Biochemist: The target is a DnaB-like helicase N-terminal domain-containing protein from Bacillus.

Target sequence: MLQDKKAIIQVLGSILKEPSLLSDSNKYQITANDFPERFHSILFFAMYNLFHQGTEVINEIEIDGYLRDFDIQYKIFNENSGHEYVEQIQKLAVVENFDYYYTRLKKFSLLREMVGLGFNIDEIYDESIIDPKEQEVMKEKFDKTSIEDILSFYEMKIVDIKEKFSTNPKSIGIQGGMG

Starting minibinder: QEEEKGLEFLEELAEYLEEMLEELERMEENDDDDEGGERTRKQRMKLAMFAAFLRDFLERRRRRRRRQ

Modelled complex:
């Protein structure tokens, strides 16, 4: 599954330490789709709604209390040791690193969207690489690649296609549209 | 009653902690003169205590599962 587990841990843990990270929607745009595992998306959903209901301190107690009314979600929370997990990621989080991990979270979300649309992502992030040296080179390159660089890569493919097919459609049977 | 499945995410967290400890150890080795090195060593020691706690917790939960 295309995800950066360290980014997920740090993003969720940072929100627990500083719930106000959720208040600046223009700066950070985090959604449930940024979390491929259902356990993580349930935690985010609880944190998001608790914050927007006015809860200032969000910890495992508040999340438990919120999820109790959602039978399926509460079962998943408890089956995955949610209390201990939430406590631990909160302690582990370094909020000063949030921008870095937020960007990584969104980069993997973008890759998942591109795969869902049928694009090949190997030129950006190649999961088939097994050799540790090659993995390190690929990961360093990926770390230096911005979200805008990824979008521009795919935009250039579309520009190339547009030039092959002309922006002025050739109307061999143009009578259909002119009546 | 379903079989309990629920240690995968804590195990992932433990793996992440081990990787962070390795990275901090490398940073410590690269800081020859020691204000950076001492700060990194303190952080590594805090994380090592945390990793030890989590590993012990996981081992106790695995023993309880076997008894069921």
């Amino acid at each position: 599954m295309l995800q950066d587990k360290k980014a997920i841990i740090q993003v969720l843990g940072s929100i627990l330490k500083e719930p106000s990270l959720l208040s600046d929607s223009n700066k950070y745009q985090i959604t449930a789709n940024d979390f491929p595992e259902r356990f993580h998306s349930i935690l985010f959903f609880a944190m998001y709604n608790l914050f927007h209901q006015g809860t200032e301190v969000i910890n495992e107690i508040e999340i438990d209390g919120y999820l109790r009314d959602f039978d399926i979600q509460y079962k998943i929370f408890n089956e995955n040791s949610g209390h201990e997990y939430v406590e631990q990621i909160q302690k582990l989080a370094v909020v000063e690193n949030f921008d870095y991990y937020y960007t990584r979270l969104k980069k993997f979300s973008l890759l998942r969207e591109m795969v869902g649309l049928g694009f090949n992502i190997d030129e950006i992030y190649d999961e088939s690489i097994i050799d540790p040296k090659e993995q390190e080179v690929m990961k360093e390159k990926f770390d230096k690649t911005s979200i805008e660089d990824i979008l521009s890569f795919y935009e250039m493919k579309i520009v190339d296609i547009k030039e092959k097919f002309s922006t002025n459609p050739k109307s061999i049977g143009i009578q259909g549209g002119m009546g | 009653q379903e079989e309990e499945k629920g240690l995968e995410f804590l195990e992932e967290l433990a793996e992440y902690l081990e990787e962070m400890l390795e990275e901090l150890e490398r940073m410590e080795e690269n800081d020859d003169d020691d204000e950076g090195g001492e700060r990194t060593r303190k952080q590594r020691m805090k994380l090592a205590m945390f990793a030890a706690f989590l590993r012990d917790f996981l081992e106790r939960r695995r023993r309880r599962r076997r008894r069921q």

Structural biologist: Every structure and every effect on binding here is a computational prediction, not a measurement.

Biochemist: What does Arg67→Ala do in the binder?

Structural biologist: Predicted binding is unchanged. Arg67, in the second helix, has no steady target contact to lose, although the variant's placement is uncertain. The starting design remains the running best.

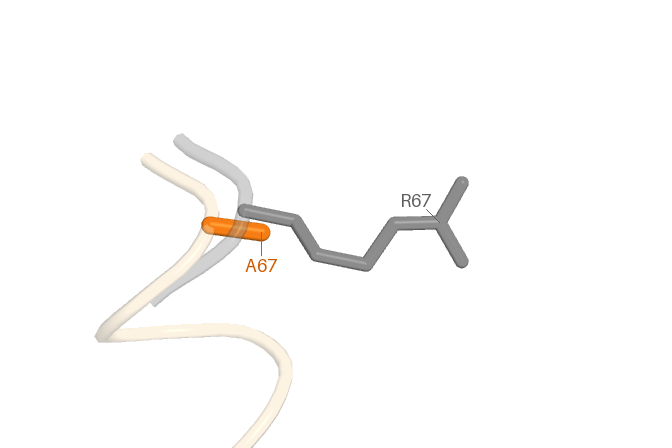
Arg67→Ala, with no target residue close enough to draw; close-ups show old side chains in gray, new ones in orange and target residues in blue. Throughout, dashed lines are the polar contacts of just the one model drawn; the description keeps to bonds found in a majority of the models.

Biochemist: And Glu8→Asp + Phe9→Met + Leu13→Phe?

Structural biologist: That scores below the start and is dropped. In the binder's first helix, Glu8 makes no steady contact, but Phe9 packs against the target's Glu37, Phe39, His40, Asn80 and Tyr85, and Leu13 against its Ile9, Tyr85, Gln88, Ile89 and Leu92. Reshaping both may spoil the fit, but the variant has no reliable pose, and no single substitution can be blamed.

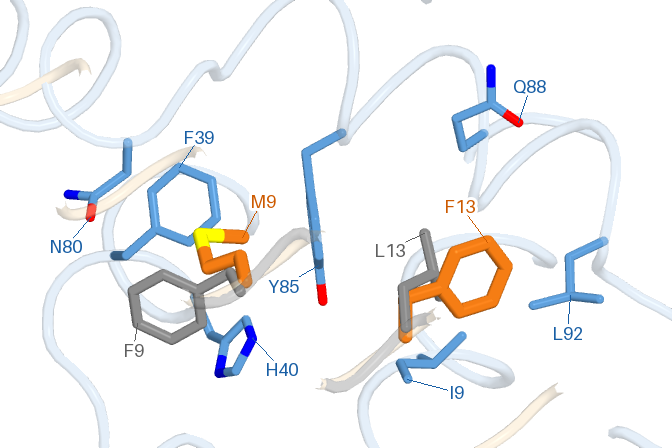
Leu13→Phe and Phe9→Met overlaid on the earlier pose, with target Ile9, Phe39, His40, Tyr85 and Leu92.

Biochemist: How does Glu12→Lys fare?

Structural biologist: It is predicted to impair binding, so Glu12 stays. This first-helix glutamate lies against the target's Lys5 and forms a salt bridge with it. Lysine would presumably turn attraction into repulsion, though its position is unresolved.

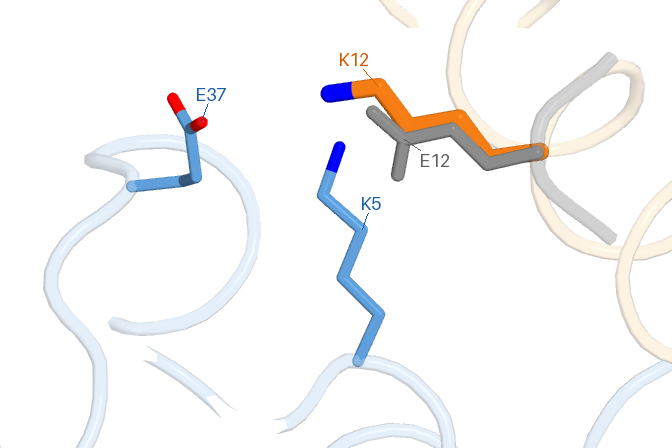
Glu12→Lys overlaid on the earlier pose, with target Lys5 and Glu37.

Biochemist: What about Tyr16→Leu + Glu19→Pro + Phe50→Leu?

Structural biologist: Predicted binding is reduced, and none is kept. Binder Tyr16 packs on the target's Lys6, Ile9 and Leu92 and hydrogen-bonds to its Gln10. Binder Glu19 pairs with target Lys6, and binder Phe50 rests on target Lys91. Leucine cannot make that hydrogen bond, and proline removes the charge and tends to disrupt helices. Any of these could matter, and the variant cannot be placed reliably.

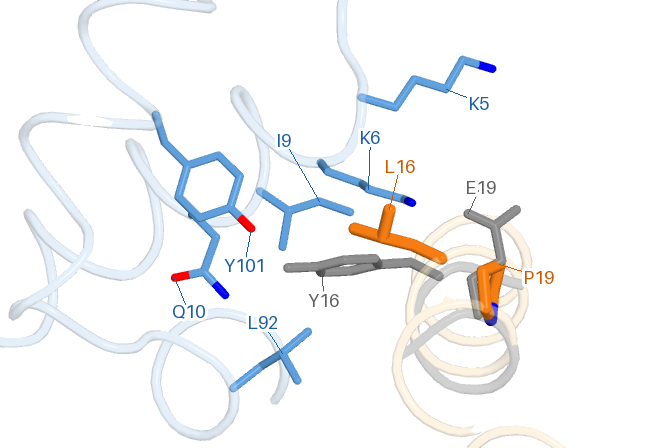
Tyr16→Leu and Glu19→Pro overlaid on the earlier pose, with target Lys6, Ile9, Gln10 and Leu92.

Biochemist: What happens with Leu10→Phe?

Structural biologist: It is predicted to be tolerated, without gain, so Leu10 stays. From the first helix, leucine packs against the target's Ser81, Glu84 and Tyr85. That patch may accept a larger hydrophobic group, but the ring's contacts are uncertain.

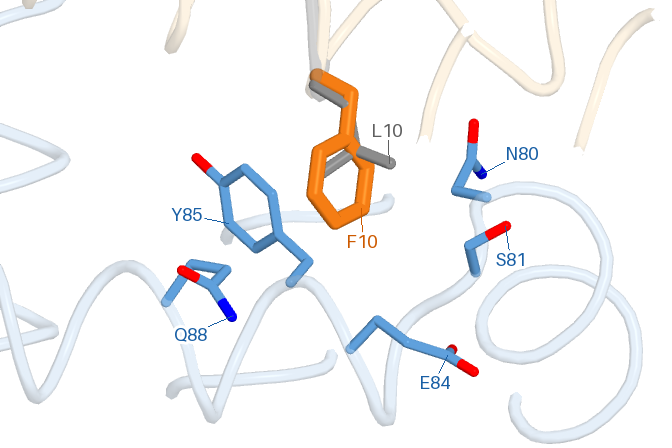
Leu10→Phe, with target Asn80, Ser81, Glu84, Tyr85 and Gln88.

Biochemist: And Phe50→Val?

Structural biologist: This scores above the start and becomes the running best. Phenylalanine packs on the target's Lys91, whereas valine reaches both Lys91 and Gln88. Elsewhere on the binder's second helix, Leu47 now meets target Leu92, and Phe53 and Leu54 meet target Gln88. The smaller side chain probably lets the helix settle closer.

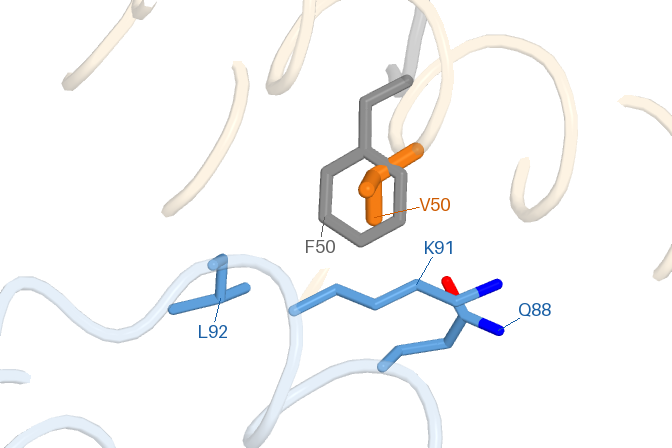
Phe50→Val, with target Gln88, Lys91 and Leu92.

Biochemist: What comes of Glu2→Asn + Glu3→Arg + Gln43→Arg?

Structural biologist: Together they are predicted to improve binding, and all carry forward. Binder positions 2 and 3, in the opening loop, have no steady contact before or after. In the second helix, Gln43 only grazes the target's Val94, and Arg43 holds no steady contact in this variant. The contacts do not explain the gain.

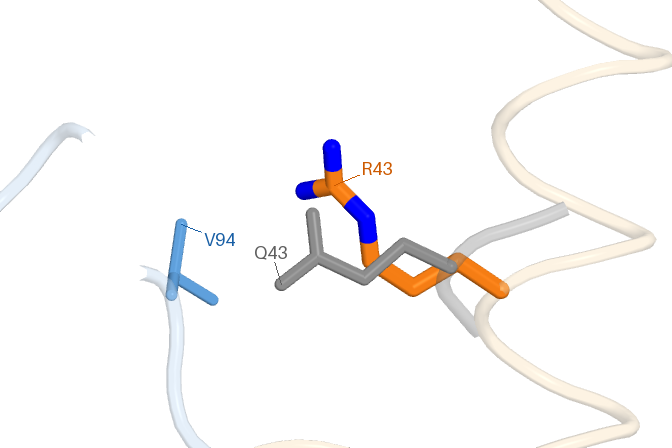
Gln43→Arg, with target Val94.

Biochemist: How about Leu17→Glu?

Structural biologist: That is predicted to be severely damaging and is discarded. Leu17, in the first helix, packs on the target's Leu92. No dependable pose emerges for the variant, but a carboxylate against that hydrophobic side chain would likely lose water without gaining a partner.

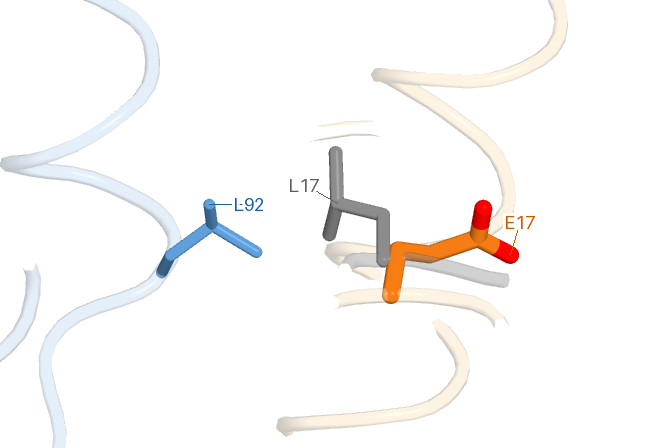
Leu17→Glu, with target Leu92.

Biochemist: And Leu17→Ala + Glu19→Asp + Arg26→Glu?

Structural biologist: Predicted binding is improved, making this the running best. Binder Ala17 only brushes the target's Leu92, Asp19 loses the salt bridge to target Lys6, and binder position 26 makes no steady contact either way. Meanwhile, binder Lys46 gains packing on target Lys91, and binder Val50 on target Leu92. Closer second-helix packing may outweigh the losses, though the credit belongs to the whole set.

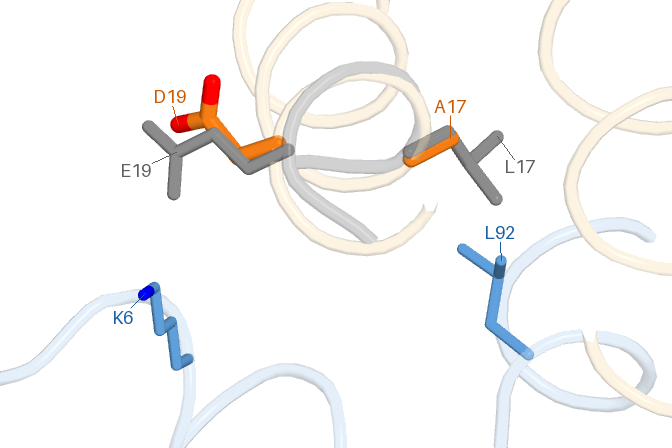
Leu17→Ala and Glu19→Asp, with target Lys6 and Leu92.

Biochemist: What does Arg61→Leu do?

Structural biologist: It scores about level with the running best and is not adopted. Arg61, in the second helix, hydrogen-bonds to the target's Ser81, which leucine hardly reaches. Binder Leu10 also loses its packing on target Glu84. Neither contact appears decisive.

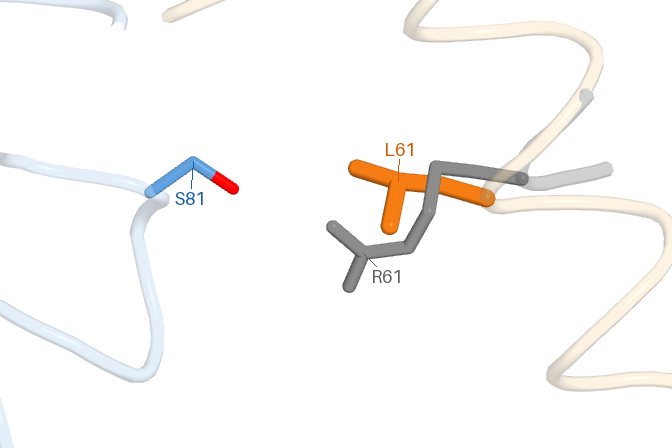
Arg61→Leu, with target Ser81.

Biochemist: What about Gly6→Ala + Phe9→Asn + Glu12→Asp?

Structural biologist: They are predicted to destabilize the complex greatly, and are dropped. Binder position 6, in the loop, skims the target's Glu79 and Asn80 either way, and Asp12 keeps the salt bridge to target Lys5. Binder Asn9 retains packing on target Phe39 and Tyr85, loses target Glu37, and swaps packing on target His40 and Asn80 for hydrogen bonds. Binder Leu13 also loses target Gln88. Polar bonds may be poor compensation for the ring, though this variant does not isolate that effect.

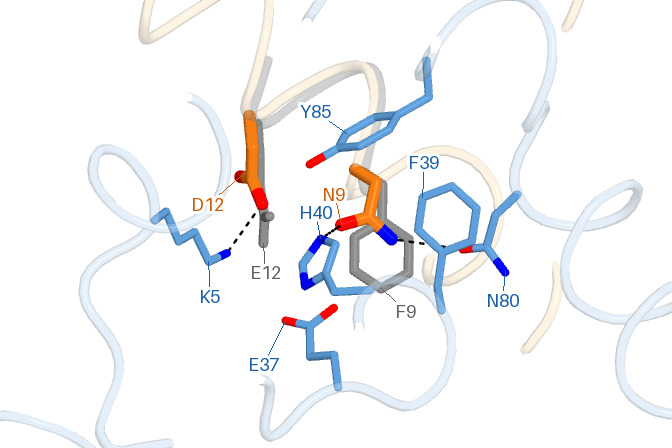
Phe9→Asn and Glu12→Asp, with target Lys5, Glu37, Phe39, His40, Asn80 and Tyr85.

Biochemist: And Phe9→Asn + Leu10→Tyr + Tyr16→Gln?

Structural biologist: This scores far below the running best, which stands. Binder Phe9 and Leu10 both pack on the target's Tyr85, while binder Tyr16 covers target Lys6, Ile9 and Leu92. Making all three more polar plausibly undermines the first helix's packing, but the new contacts cannot be assigned.

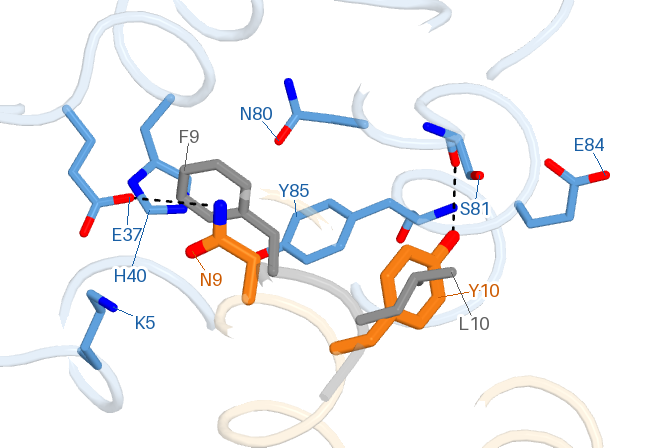
Phe9→Asn and Leu10→Tyr, with target His40, Asn80, Ser81, Glu84 and Tyr85.

Biochemist: What does Phe9→Met do alone?

Structural biologist: It is predicted to impair binding, so Phe9 stays. Methionine keeps the target's Glu37, Phe39, Asn80 and Tyr85 but loses its His40. Binder Leu13 loses target Gln88, and binder Glu12 comes near the like-charged target Glu37. A flat ring seems to suit this aromatic-lined site better than a flexible chain.

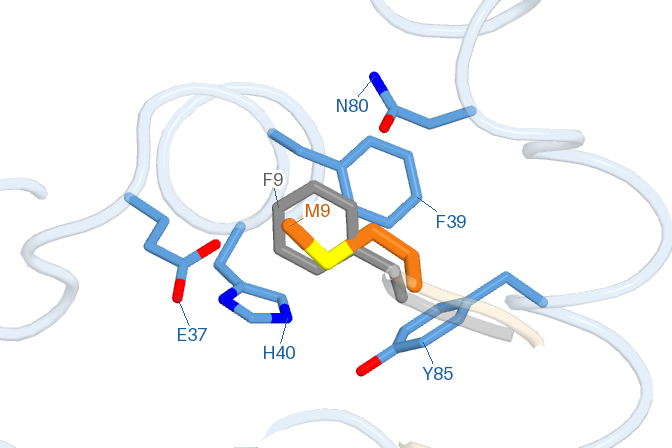
Phe9→Met, with target Glu37, Phe39, His40, Asn80 and Tyr85.

Biochemist: How does Arg43→Lys compare?

Structural biologist: Predicted binding is essentially unchanged, and arginine is retained. At this stage Arg43 just grazes the target's Val94, and lysine makes no steady contact. The swap keeps the charge and apparently disturbs little.

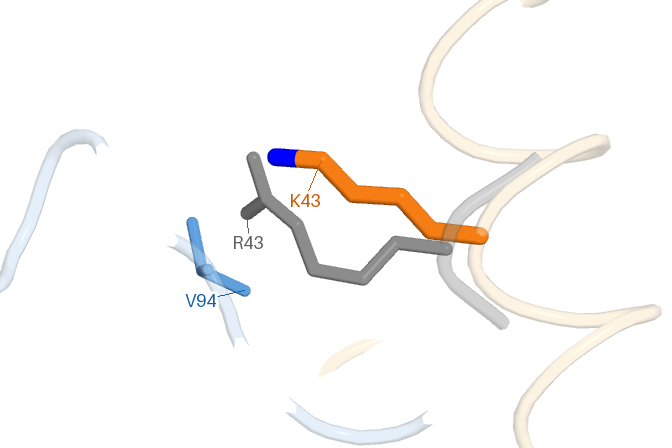
Arg43→Lys, with target Val94.

Biochemist: And Leu13→Asp?

Structural biologist: Predicted binding is sharply reduced, so leucine stays. It nestles among the target's Ile9, Tyr85, Gln88, Ile89 and Leu92. The variant's pose is unresolved, but aspartate would probably bury a charge in this largely hydrophobic pocket.

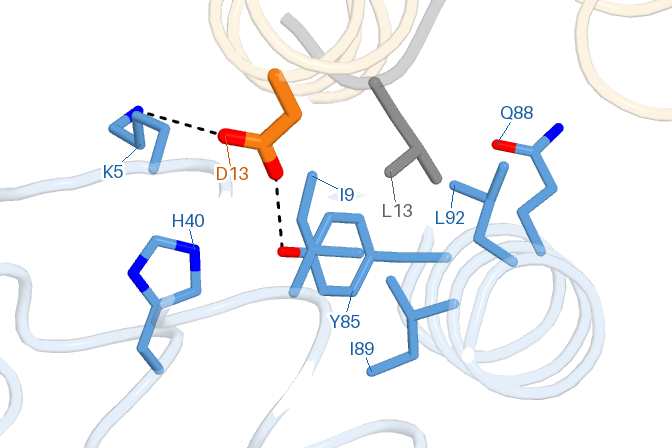
Leu13→Asp, with target Ile9, Tyr85, Gln88, Ile89 and Leu92.

Biochemist: What happens with Lys46→Glu?

Structural biologist: It is predicted to be advantageous and becomes the running best. Lys46, in the second helix, packs against the target's Lys91, putting positive charges together. Glutamate has only slight contact there and forms no salt bridge, so the benefit may be general electrostatics. The first helix adjusts too: binder Ala17 and Met20 gain packing on target Leu92, while binder Tyr16 leaves it to pack on target Gln10.

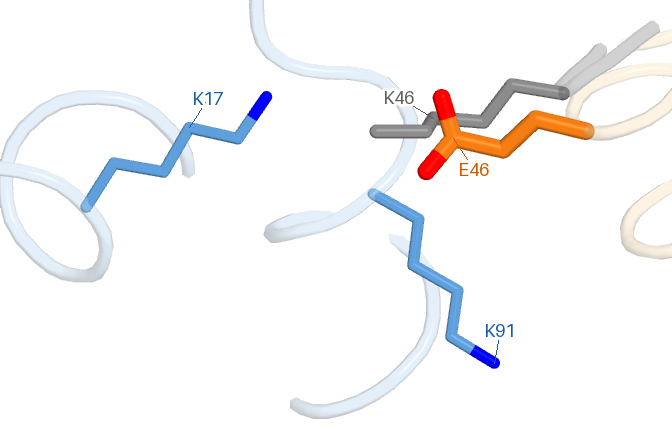
Lys46→Glu, with target Lys17 and Lys91.

Biochemist: What about Leu13→Phe by itself?

Structural biologist: It scores far below the running best and is discarded. The ring is hydrophobic, but probably too bulky or rigid for the space leucine fills among the target's Ile9, Tyr85, Ile89 and Leu92. There is no trustworthy pose to confirm a clash.

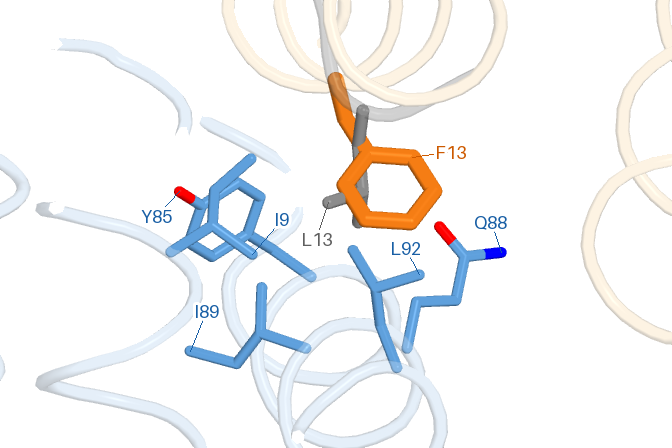
Leu13→Phe, with target Ile9, Tyr85, Gln88, Ile89 and Leu92.

Biochemist: And Glu46→Ser?

Structural biologist: That is predicted to destabilize the complex, so Glu46 stays. Both side chains only brush the target's Lys91, but the first-helix adjustment reverses: binder Tyr16 returns to target Leu92 and loses packing on target Gln10, while binder Ala17 and Met20 lose their packing on Leu92. Since glutamate outscores both lysine and serine, the negative charge itself probably helps.

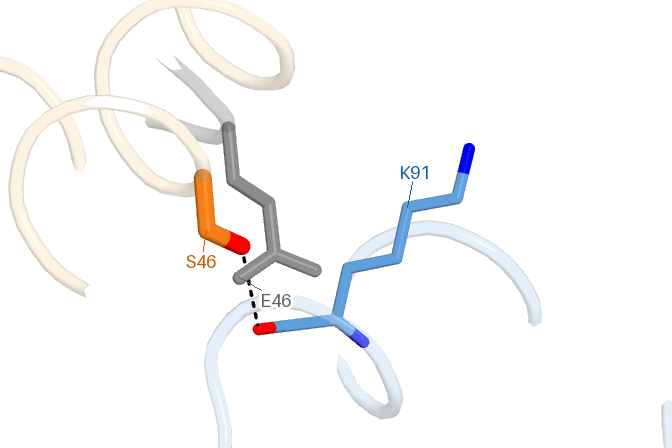
Glu46→Ser, with target Lys91.

Biochemist: Which design is best overall?

Structural biologist: The one carrying Glu2→Asn + Glu3→Arg + Leu17→Ala + Glu19→Asp + Arg26→Glu + Gln43→Arg + Lys46→Glu + Phe50→Val. It scores far above the start, with a confidently predicted interface.

Final minibinder: QNREKGLEFLEELAEYAEDMLEELEEMEENDDDDEGGERTRKRRMELAMVAAFLRDFLERRRRRRRRQ

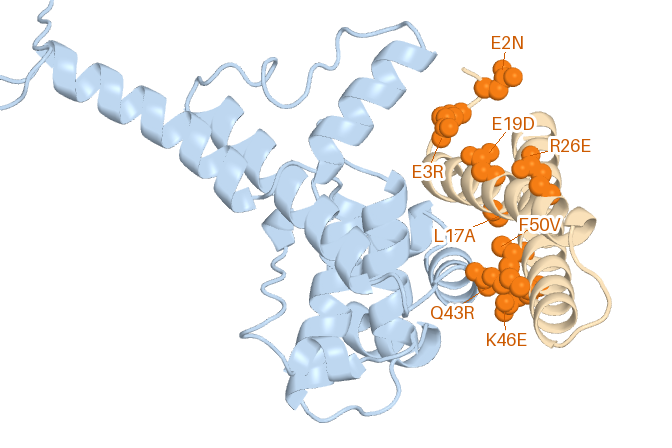
The final complex, with the target pale blue, the binder pale orange and side chains that differ from the start as orange spheres.

Biochemist: So what does this target want from a binder?

Structural biologist: The predictions favor closely fitted hydrophobic side chains on the first helix: an aromatic Phe9 against the target's Phe39, His40 and Tyr85, and Leu13 in the pocket lined by its Ile9, Ile89 and Leu92. Around them, binder position 10 accepts leucine or phenylalanine, an acid at 12 pairs with target Lys5, and binder Tyr16 hydrogen-bonds to target Gln10. Binder Ala17 and Met20 supply nonpolar cover for target Leu92.

On the second helix, they favor a compact valine at 50, with binder Phe53, Leu54 and Phe57 packing along the target's Ser81, Glu84 and Gln88, and glutamate at 46 near target Lys91. In the final model, binder Arg43 hydrogen-bonds to the backbone of target Lys91 and Leu92, despite the like-charged target Lys17 nearby, although lysine at 43 scores similarly in the earlier design. The hydrogen bond from binder Arg61 to target Ser81 looks optional.

The predictions argue against losing the ring at binder position 9, putting an acid at 13 or 17, placing phenylalanine at 13 or 50, and setting lysines at 12 or 46 opposite the target's own.